# Reviewing a nanobody against ferrous iron transport protein A

The surface this nanobody covers combines a stretch of helix, several strand segments and their adjoining loops, with acidic and hydrophobic side chains mixed throughout. It belongs to ferrous iron transport protein A from a Flavobacteriaceae bacterium. Every structure and binding outcome here is computed, and nothing has been measured.

Target sequence: MKKLSQLKVGERATIASFEEDAVPVKLLELGCLPGNQIVLHSIAPLKDPICVELEGSQIAIRRETAVRIFVETV

Starting nanobody: QVQLVESGGGSVQAGGSLRLSCVASGDTSGIKLLGWFRQAPGKEREGVAALITGSGSTYYADSVKGRFTVSLDNAKNTVYLQMNSLKPEDTALYYCAALAPVIVGSPTRRLGLYWGQGTQVTVSA

The predicted pose of the binder on its target:
């Protein structure tokens, strides 16, 4: 179990849980849900935001959100 | 804290329809989302459809969009999955899931999934 912020570029993981108020409704609507797979696509130069692939879409996630999302890797 | 019981699975020919039901019980006041996942033999479990309780917004996997509809009956604490135009590729064990607070050794509350036992859907060619 690690935080979404700890993935390396190209690493695939499954969202396991997140802190209750960590994920805004807009991200939930885009499929940022426990049980869904997420892939780290790229990281901005200042390490914020991160760009992930989620259900076929590329989505930017702020580091302050990413540290509160927990994932499972292989 | 949350218990989920699925029903409505079965066998159907391609092109047919089925409706799955899932009754939520226990501490249901904290449920933020109700939805459906599926797992075919030898494959990874994937999200199918979900409904966000507060906004009523829905999410669908691309593979089921336009064919499946998720809905919620708040009075019965029951989420439904209407599956139309079924294909053999839809054959899987379908799980109801609820996004709700989980018990963890953490100073902050976390949301995670509670799972039902699953109901089998089989679609023959």
């Amino acid at each position: 179990m690690k935080k979404l912020s700890q993935l390396k570029v190209g690493e695939r993981a499954t969202i396991a849980s997140f802190e209750e108020d960590a994920v805004p409704v807009k991200l939930l609507e885009l499929g940022c849900l426990p049980g869904n797979q997420i892939v780290l696509h790229s990281i901005a130069p200042l390490k914020d935001p991160i760009c992930v692939e989620l259900e076929g879409s590329q989505i930017a996630i702020r580091r302050e959100t990413a540290v509160r999302i927990f994932v499972e890797t292989v | 804290q949350v218990q989920l019981v699925e029903s409505g699975g079965g066998s159907v020919q391609a092109g047919g329809s089925l409706r799955l039901s899932c009754v939520a019980s226990g501490d249901t006041s904290g449920i933020k989302l109700l939805g459906w996942f599926r797992q075919a033999p030898g494959k990874e479990r994937e999200g199918v459809a979900a409904l966000i309780t507060g906004s009523g917004s829905t999410y669908y996997a691309d593979s089921v969009k336009g064919r499946f509809t998720v809905s919620l009956d708040n009075a019965k604490n029951t989420v439904y999955l209407q599956m139309n135009s079924l294909k053999p590729e839809d054959t899987a064990l379908y799980y109801c899931a609820a996004l709700a607070p989980v018990i963890v050794g953490s100073p902050t509350r976390r949301l995670g999934l509670y799972w039902g036992q699953g109901t089998q859907v089989t679609v023959s060619a």

Numbering runs sequentially along each chain, without an antibody scheme. Each variant is built on the best design so far, and edits are always to the binder.

## Tryptophan at 99

Against the starting design, the variant with tryptophan in place of Leu99, in CDR3, loses on predicted affinity. Neither design settles into a reliable pose on the target, so no contact explains the difference. Leucine stays.

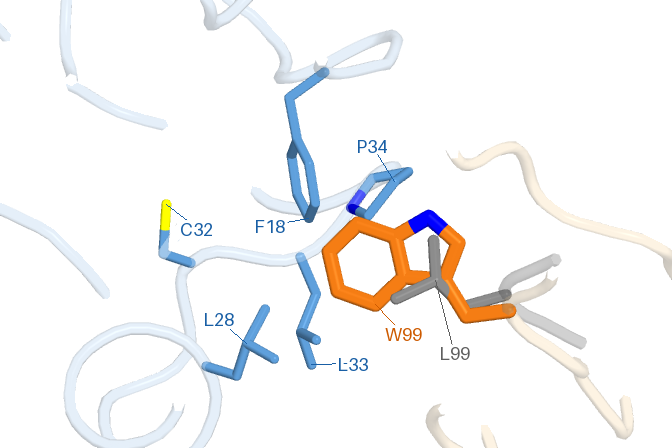
Tryptophan in place of Leu99 is shown with target Phe18, Leu28 and Pro34, the old side chain in gray, the new in orange and target residues in blue. In every panel, a dashed line is a polar contact in that particular model; the text follows the consensus of the predictions, so the two can differ.

## Glycine at 57

Glycine in place of Ser57, in CDR2, is predicted to be strongly favorable for binding. A credible pose appears, with Gly57 just grazing Glu29 on the target's helix. So light a contact hardly explains the gain; more likely, glycine's small size or backbone freedom lets the loop seat itself. This becomes the best design so far.

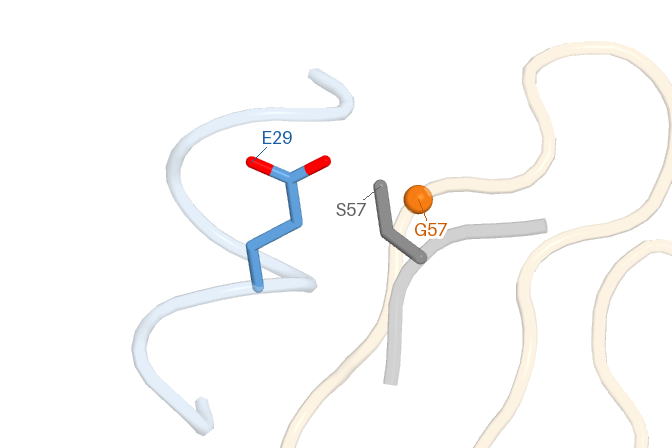
Glycine in place of Ser57 is shown with target Glu29.

## Tryptophan at 108, arginine at 111

Tryptophan in place of Thr108 and arginine in place of Leu111 render the binder much less potent in the prediction. In CDR3, Thr108 rests on target Glu19, while Leu111 packs against target Phe18 and Glu20 and hydrogen-bonds backbone to backbone with Phe18. The variant has no dependable pose and is dropped. Either added bulk or a charge beside the aromatic ring could be responsible.

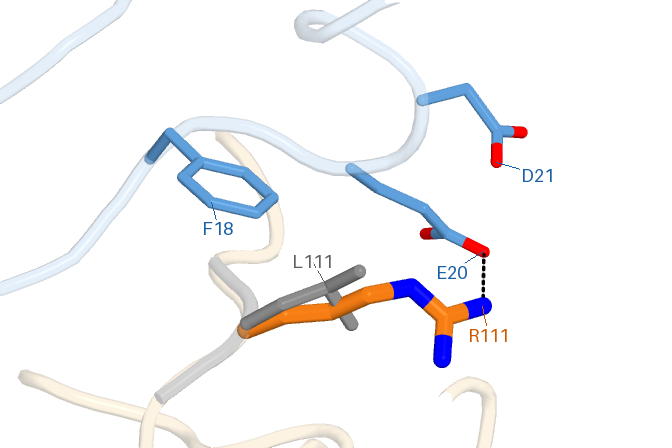
Arginine in place of Leu111 is shown with target Phe18, Glu20 and Asp21.

## Leucine at 52, tyrosine at 109

It would seem that leucine in place of Ile52, with tyrosine in place of Arg109, leaves predicted affinity far lower. Ile52 in CDR2 lies against target Val25 and Leu28, and Arg109 in CDR3 holds target Glu20 through a salt bridge and a backbone hydrogen bond. Leucine changes the branching and tyrosine removes the charge. The pose becomes uncertain, and neither edit is kept.

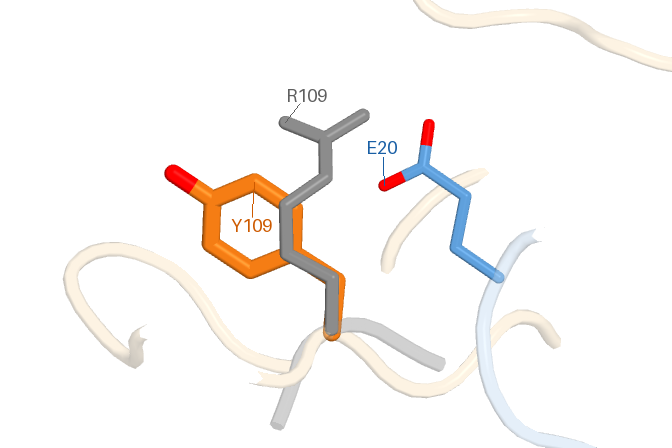
Tyrosine in place of Arg109 is shown with target Glu20.

## Aspartate at 55, serine at 57

With aspartate in place of Ser55 and serine in place of Gly57, the modelled interaction loses a great deal of strength. The original CDR2 residues only brush target Val25 and Glu29, respectively, yet the variant cannot be placed reliably and is discarded. Restoring serine undoes the earlier gain and may suffice to explain this, though aspartate also brings negative charge toward an acidic helix.

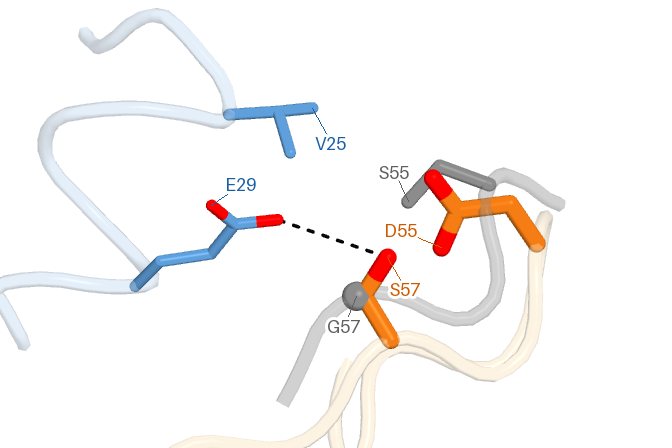
Aspartate in place of Ser55 and serine in place of Gly57 are shown with target Val25 and Glu29.

## Asparagine at 57 and 110

Asparagine in place of both Gly57 and Arg110 pushes predicted binding sharply downward. Arg110 in CDR3 lies against target Phe18 and Phe70, rings that a short, polar asparagine would cover poorly. Position 57 also regains a side chain beside target Glu29. No trustworthy pose remains to separate these effects, and both edits are dropped.

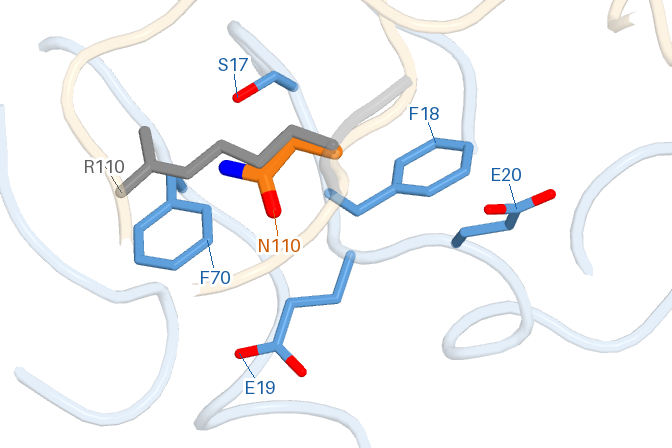
Asparagine in place of Arg110 is shown with target Phe18, Glu19 and Phe70.

## Tyrosine at 111

Against the best design so far, the variant with tyrosine in place of Leu111 loses on computed affinity. Tyrosine keeps the backbone hydrogen bond to target Phe18 and the packing against Phe18 and Glu20. However, the binder's neighboring Arg110 comes away from Phe18, suggesting that the larger ring disturbs the loop. The edit is not carried forward.

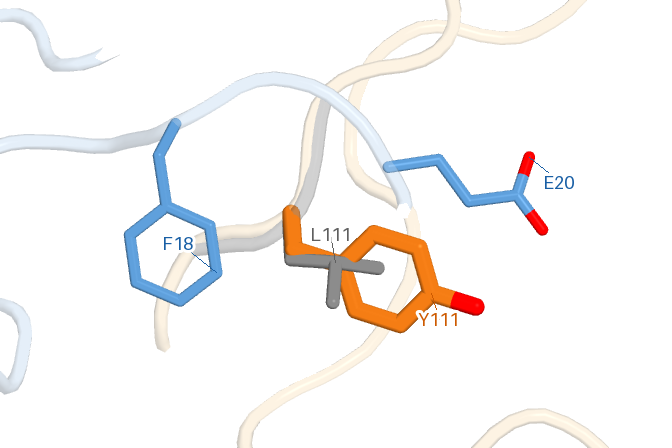
Tyrosine in place of Leu111 is shown with target Phe18 and Glu20.

## Alanine at 52, arginine at 113

Alanine in place of Ile52, paired with arginine in place of Leu113, is predicted to be strongly unfavorable. Both original residues cover nonpolar surface: Ile52 meets target Val25 and Leu28, and Leu113 in CDR3 meets target Pro34. Alanine probably leaves a gap, while proline offers arginine no countercharge. The pair yields no convincing pose and is set aside.

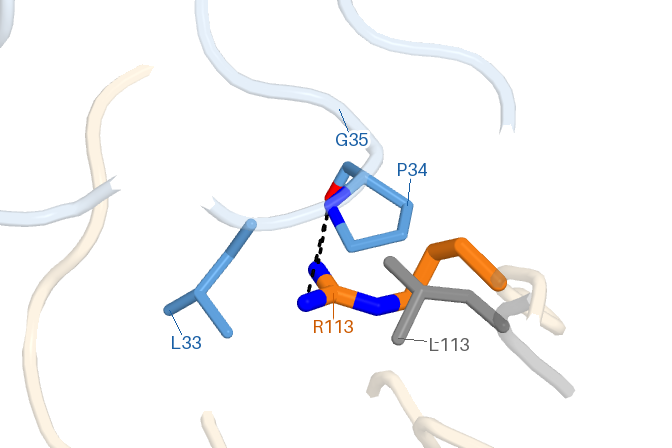
Arginine in place of Leu113 is shown with target Leu33, Pro34 and Gly35.

## Phenylalanine at 99

Phenylalanine in place of Leu99 renders the binder far less potent in the model. The ring retains leucine's contacts with target Phe18 and Pro34 and also reaches Ser17, but the binder's Arg110 and Leu111 both lose their packing on Phe18. A bulky residue here appears to crowd out other parts of CDR3, so leucine stays.

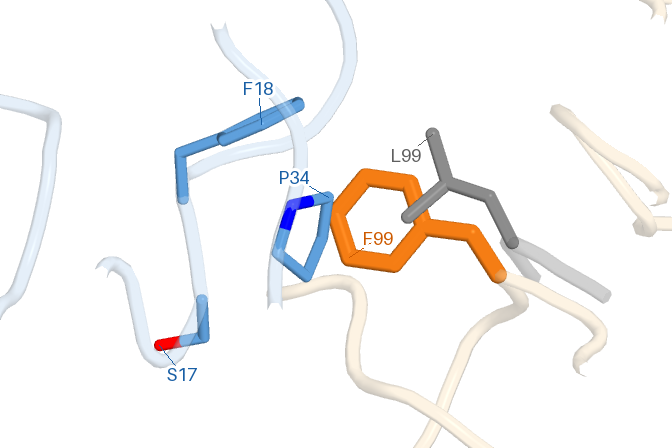
Phenylalanine in place of Leu99 is shown with target Ser17, Phe18 and Pro34.

## Glutamine at 59, serine at 108

Glutamine in place of Tyr59, with serine in place of Thr108, seems to leave predicted affinity much lower. Tyr59 in CDR2 spreads across target Glu29, Leu30, Gly31, Leu33 and Glu55, and hydrogen-bonds to Glu55. Glutamine can form hydrogen bonds but lacks that broad, flat face, while serine trims the side chain touching target Glu19. The pose is no longer reliable, and neither edit survives.

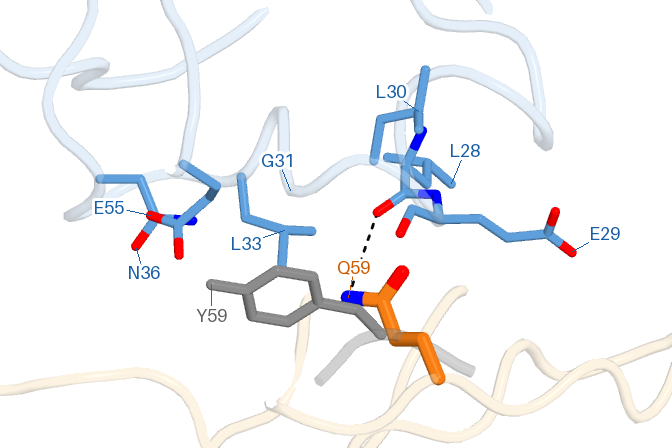
Glutamine in place of Tyr59 is shown with target Glu29, Leu30, Gly31, Leu33 and Glu55.

## Tyrosine at 111, asparagine at 113

With tyrosine in place of Leu111 and asparagine in place of Leu113, the predicted interaction gains strength over the best design so far. Tyr111 preserves leucine's contacts with target Phe18 and Glu20. Asn113 still packs against target Pro34 and adds a hydrogen bond to its backbone, which leucine's side chain cannot make. Since tyrosine alone loses, asparagine accounts for the turnaround, although its effect without tyrosine is untested. Both edits are carried forward.

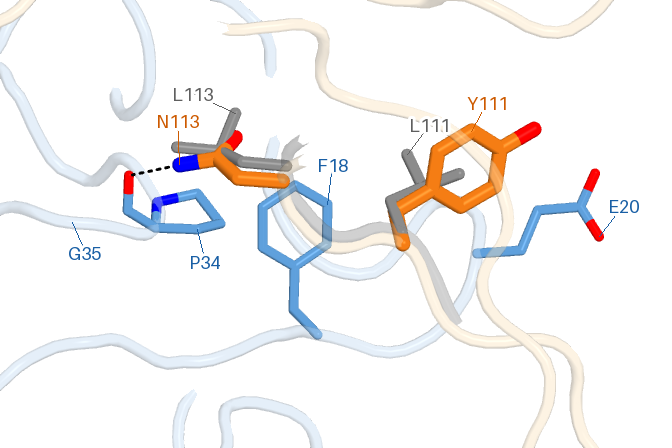
Tyrosine in place of Leu111 and asparagine in place of Leu113 are shown with target Phe18, Glu20 and Pro34.

## Arginine at 57, glycine at 109

Arginine in place of Gly57 and glycine in place of Arg109 push computed binding steeply downward. Arg109 packs against target Glu20 and shares a backbone hydrogen bond with it; glycine removes the side chain and may loosen the loop. Arginine at 57 could in principle pair with target Glu29, but no reliable pose emerges. Both edits are dropped.

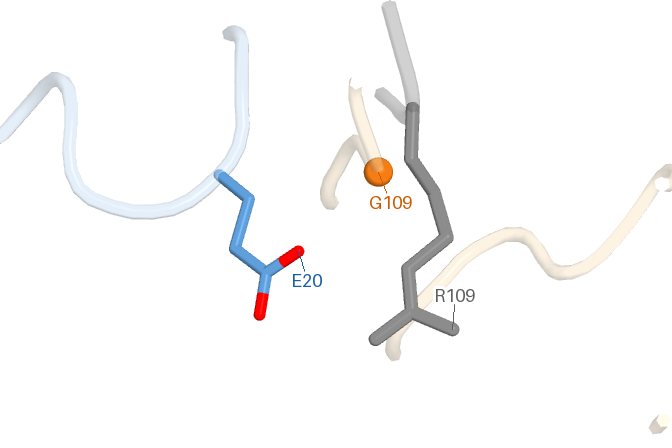
Glycine in place of Arg109 is shown with target Glu20.

## Aspartate at 55 and serine at 57, revisited

Against the current best design, the variant with aspartate in place of Ser55 and serine in place of Gly57 loses heavily on predicted affinity. This time a pose holds. Asp55 skims target Val25 as serine does, and Ser57 packs against and hydrogen-bonds to target Glu29. The added contacts do not explain the loss, which may reflect loop strain or aspartate's charge. The pair is discarded again.

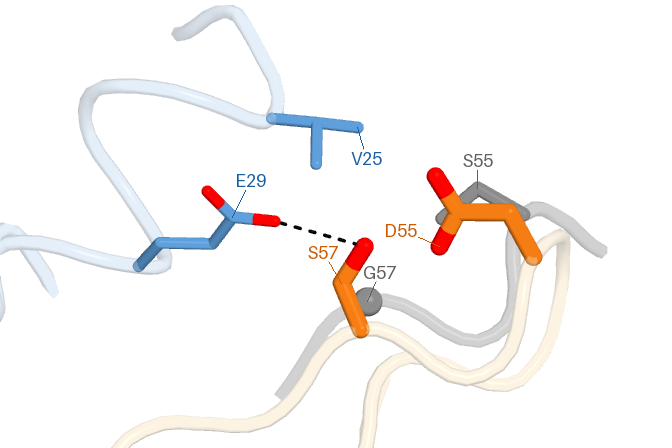
Aspartate in place of Ser55 and serine in place of Gly57 are shown with target Val25 and Glu29.

## Arginine at 58, tyrosine at 113

Arginine in place of Thr58, with tyrosine in place of Asn113, is strongly unfavorable for modelled binding. Thr58 in CDR2 makes only glancing contact with target Glu29. Tyrosine is probably too long to reproduce asparagine's hydrogen bond to the backbone of target Pro34, but without a dependable pose, either edit could be at fault. Neither is kept.

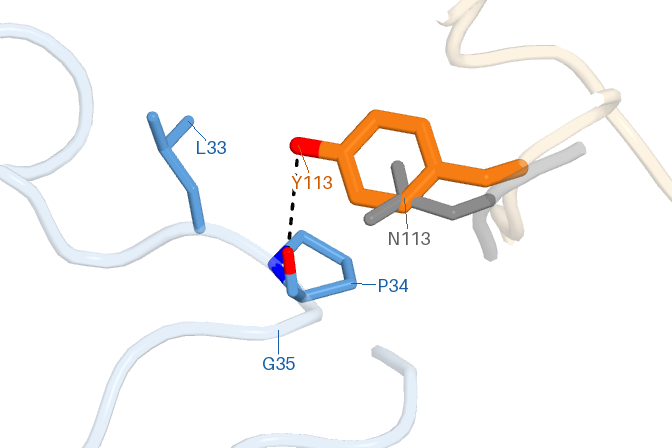
Tyrosine in place of Asn113 is shown with target Leu33, Pro34 and Gly35.

## Tyrosine at 109, valine at 113

Tyrosine in place of Arg109 and valine in place of Asn113 are expected to render the binder much less potent. Tyrosine removes the positive charge beside target Glu20, and valine's side chain cannot hydrogen-bond to target Pro34. The pose becomes doubtful and the variant is dropped. Every replacement of Arg109 so far comes with a second edit, so its own importance remains uncertain.

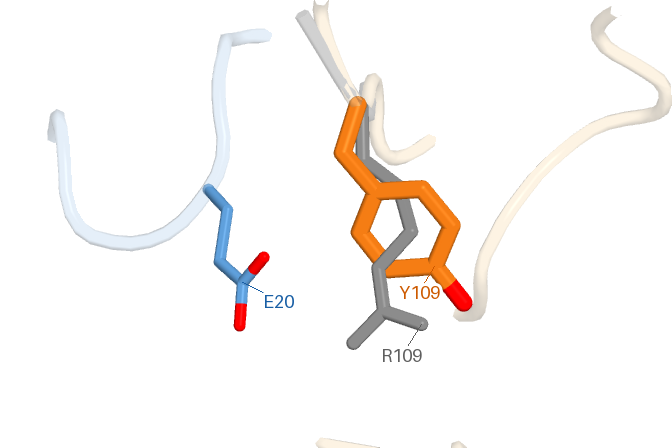
Tyrosine in place of Arg109 is shown with target Glu20.

## Serine at 108

It would seem that serine in place of Thr108 leaves predicted affinity about where it was. Losing the methyl group reduces packing against target Glu19 to a light touch, at little apparent cost. This points to glutamine at 59 as the likelier cause of the earlier paired loss, though the background now differs. Threonine stays.

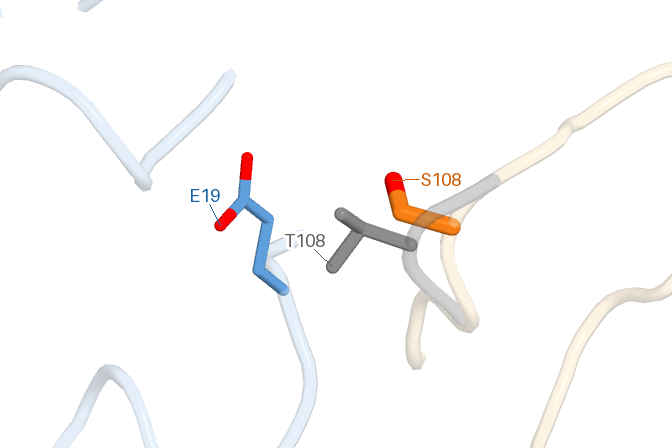
Serine in place of Thr108 is shown with target Glu19.

## Isoleucine at 102, proline at 105

With isoleucine in place of Val102 and proline in place of Gly105, the computed interaction gains strength. Neither original CDR3 residue touches the target consistently. Ile102 now just reaches target Ser17, and Pro105 still makes no lasting contact. The contacts explain little; proline may stiffen the loop in a useful shape, but neither edit is tested alone. Both are carried forward.

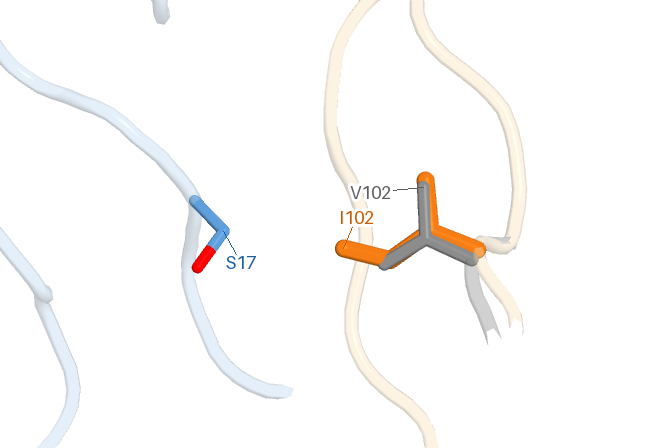
Isoleucine in place of Val102 is shown with target Ser17.

## Valine at 99, leucine at 110

Valine in place of Leu99 and leucine in place of Arg110 push predicted binding upward. Val99 keeps target Pro34 but gives up Phe18, while Leu110 extends arginine's packing on target Phe70 to Met1 and Glu19. Elsewhere, binder Leu33 in CDR1 gains contact with target Leu28, and Thr108 hydrogen-bonds to target Glu19. Binder Arg109 lets go of target Glu20, and binder Trp115 leaves target Gly35. CDR3 appears to resettle into a better fit, with the credit undivided between the edits. Both are kept.

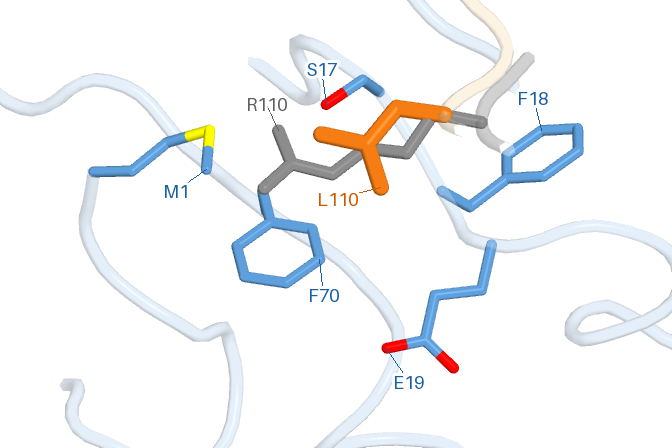
Leucine in place of Arg110 is shown with target Met1, Glu19 and Phe70.

## The resulting design

This last variant is the best overall, with a confidently modelled interface and far better predicted binding than the start. It carries Gly57, Val99, Ile102, Pro105, Leu110, Tyr111 and Asn113.

Final nanobody: QVQLVESGGGSVQAGGSLRLSCVASGDTSGIKLLGWFRQAPGKEREGVAALITGSGGTYYADSVKGRFTVSLDNAKNTVYLQMNSLKPEDTALYYCAAVAPIIVPSPTRLYGNYWGQGTQVTVSA

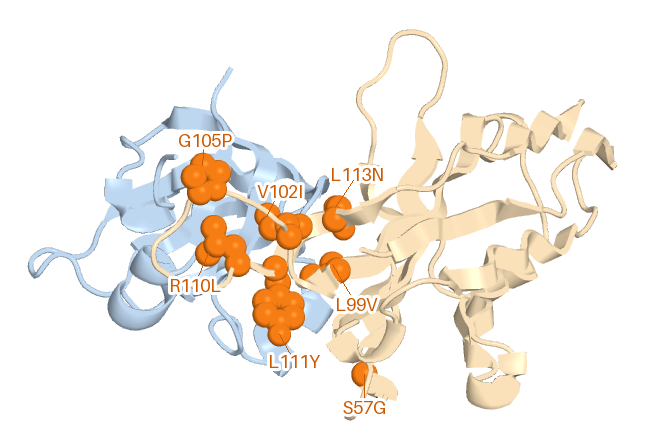
The final complex is shown with the target in pale blue, the binder in pale orange and side chains that differ from the start as orange spheres.

## What this target wants from a binder

In CDR2, the predictions favor glycine at 57, a broad aromatic Tyr59 reaching from the target's helix to Glu55, and hydrophobic Ile52 against target Leu28. Only the glycine is supported by a single edit. The framework contributes too, though untested: binder Phe37 packs against target Gly35, and binder Glu44, Gly47 and Asp62 hydrogen-bond to target Gln37, Asn36 and Glu55, respectively. Asp62 also sits close to the like charge of Glu55.

In CDR3, they favor a modest aliphatic residue at 99 against target Pro34, leucine at 110 against Met1 and Phe70, and asparagine at 113 bonding to the Pro34 backbone. Position 111 pairs its backbone with target Phe18, and tyrosine there wins only alongside Asn113. A small hydroxyl side chain suits 108, and Ile102 and Pro105 help as a pair.

The predictions argue against aromatic bulk at 99, any side chain tried at 57 and, less firmly, losing Tyr59 or Asn113. Despite the target's many glutamates, every variant that introduces arginine loses heavily, though always with a second edit. An extra contact is no guarantee of better predicted binding, especially when neighboring residues lose theirs.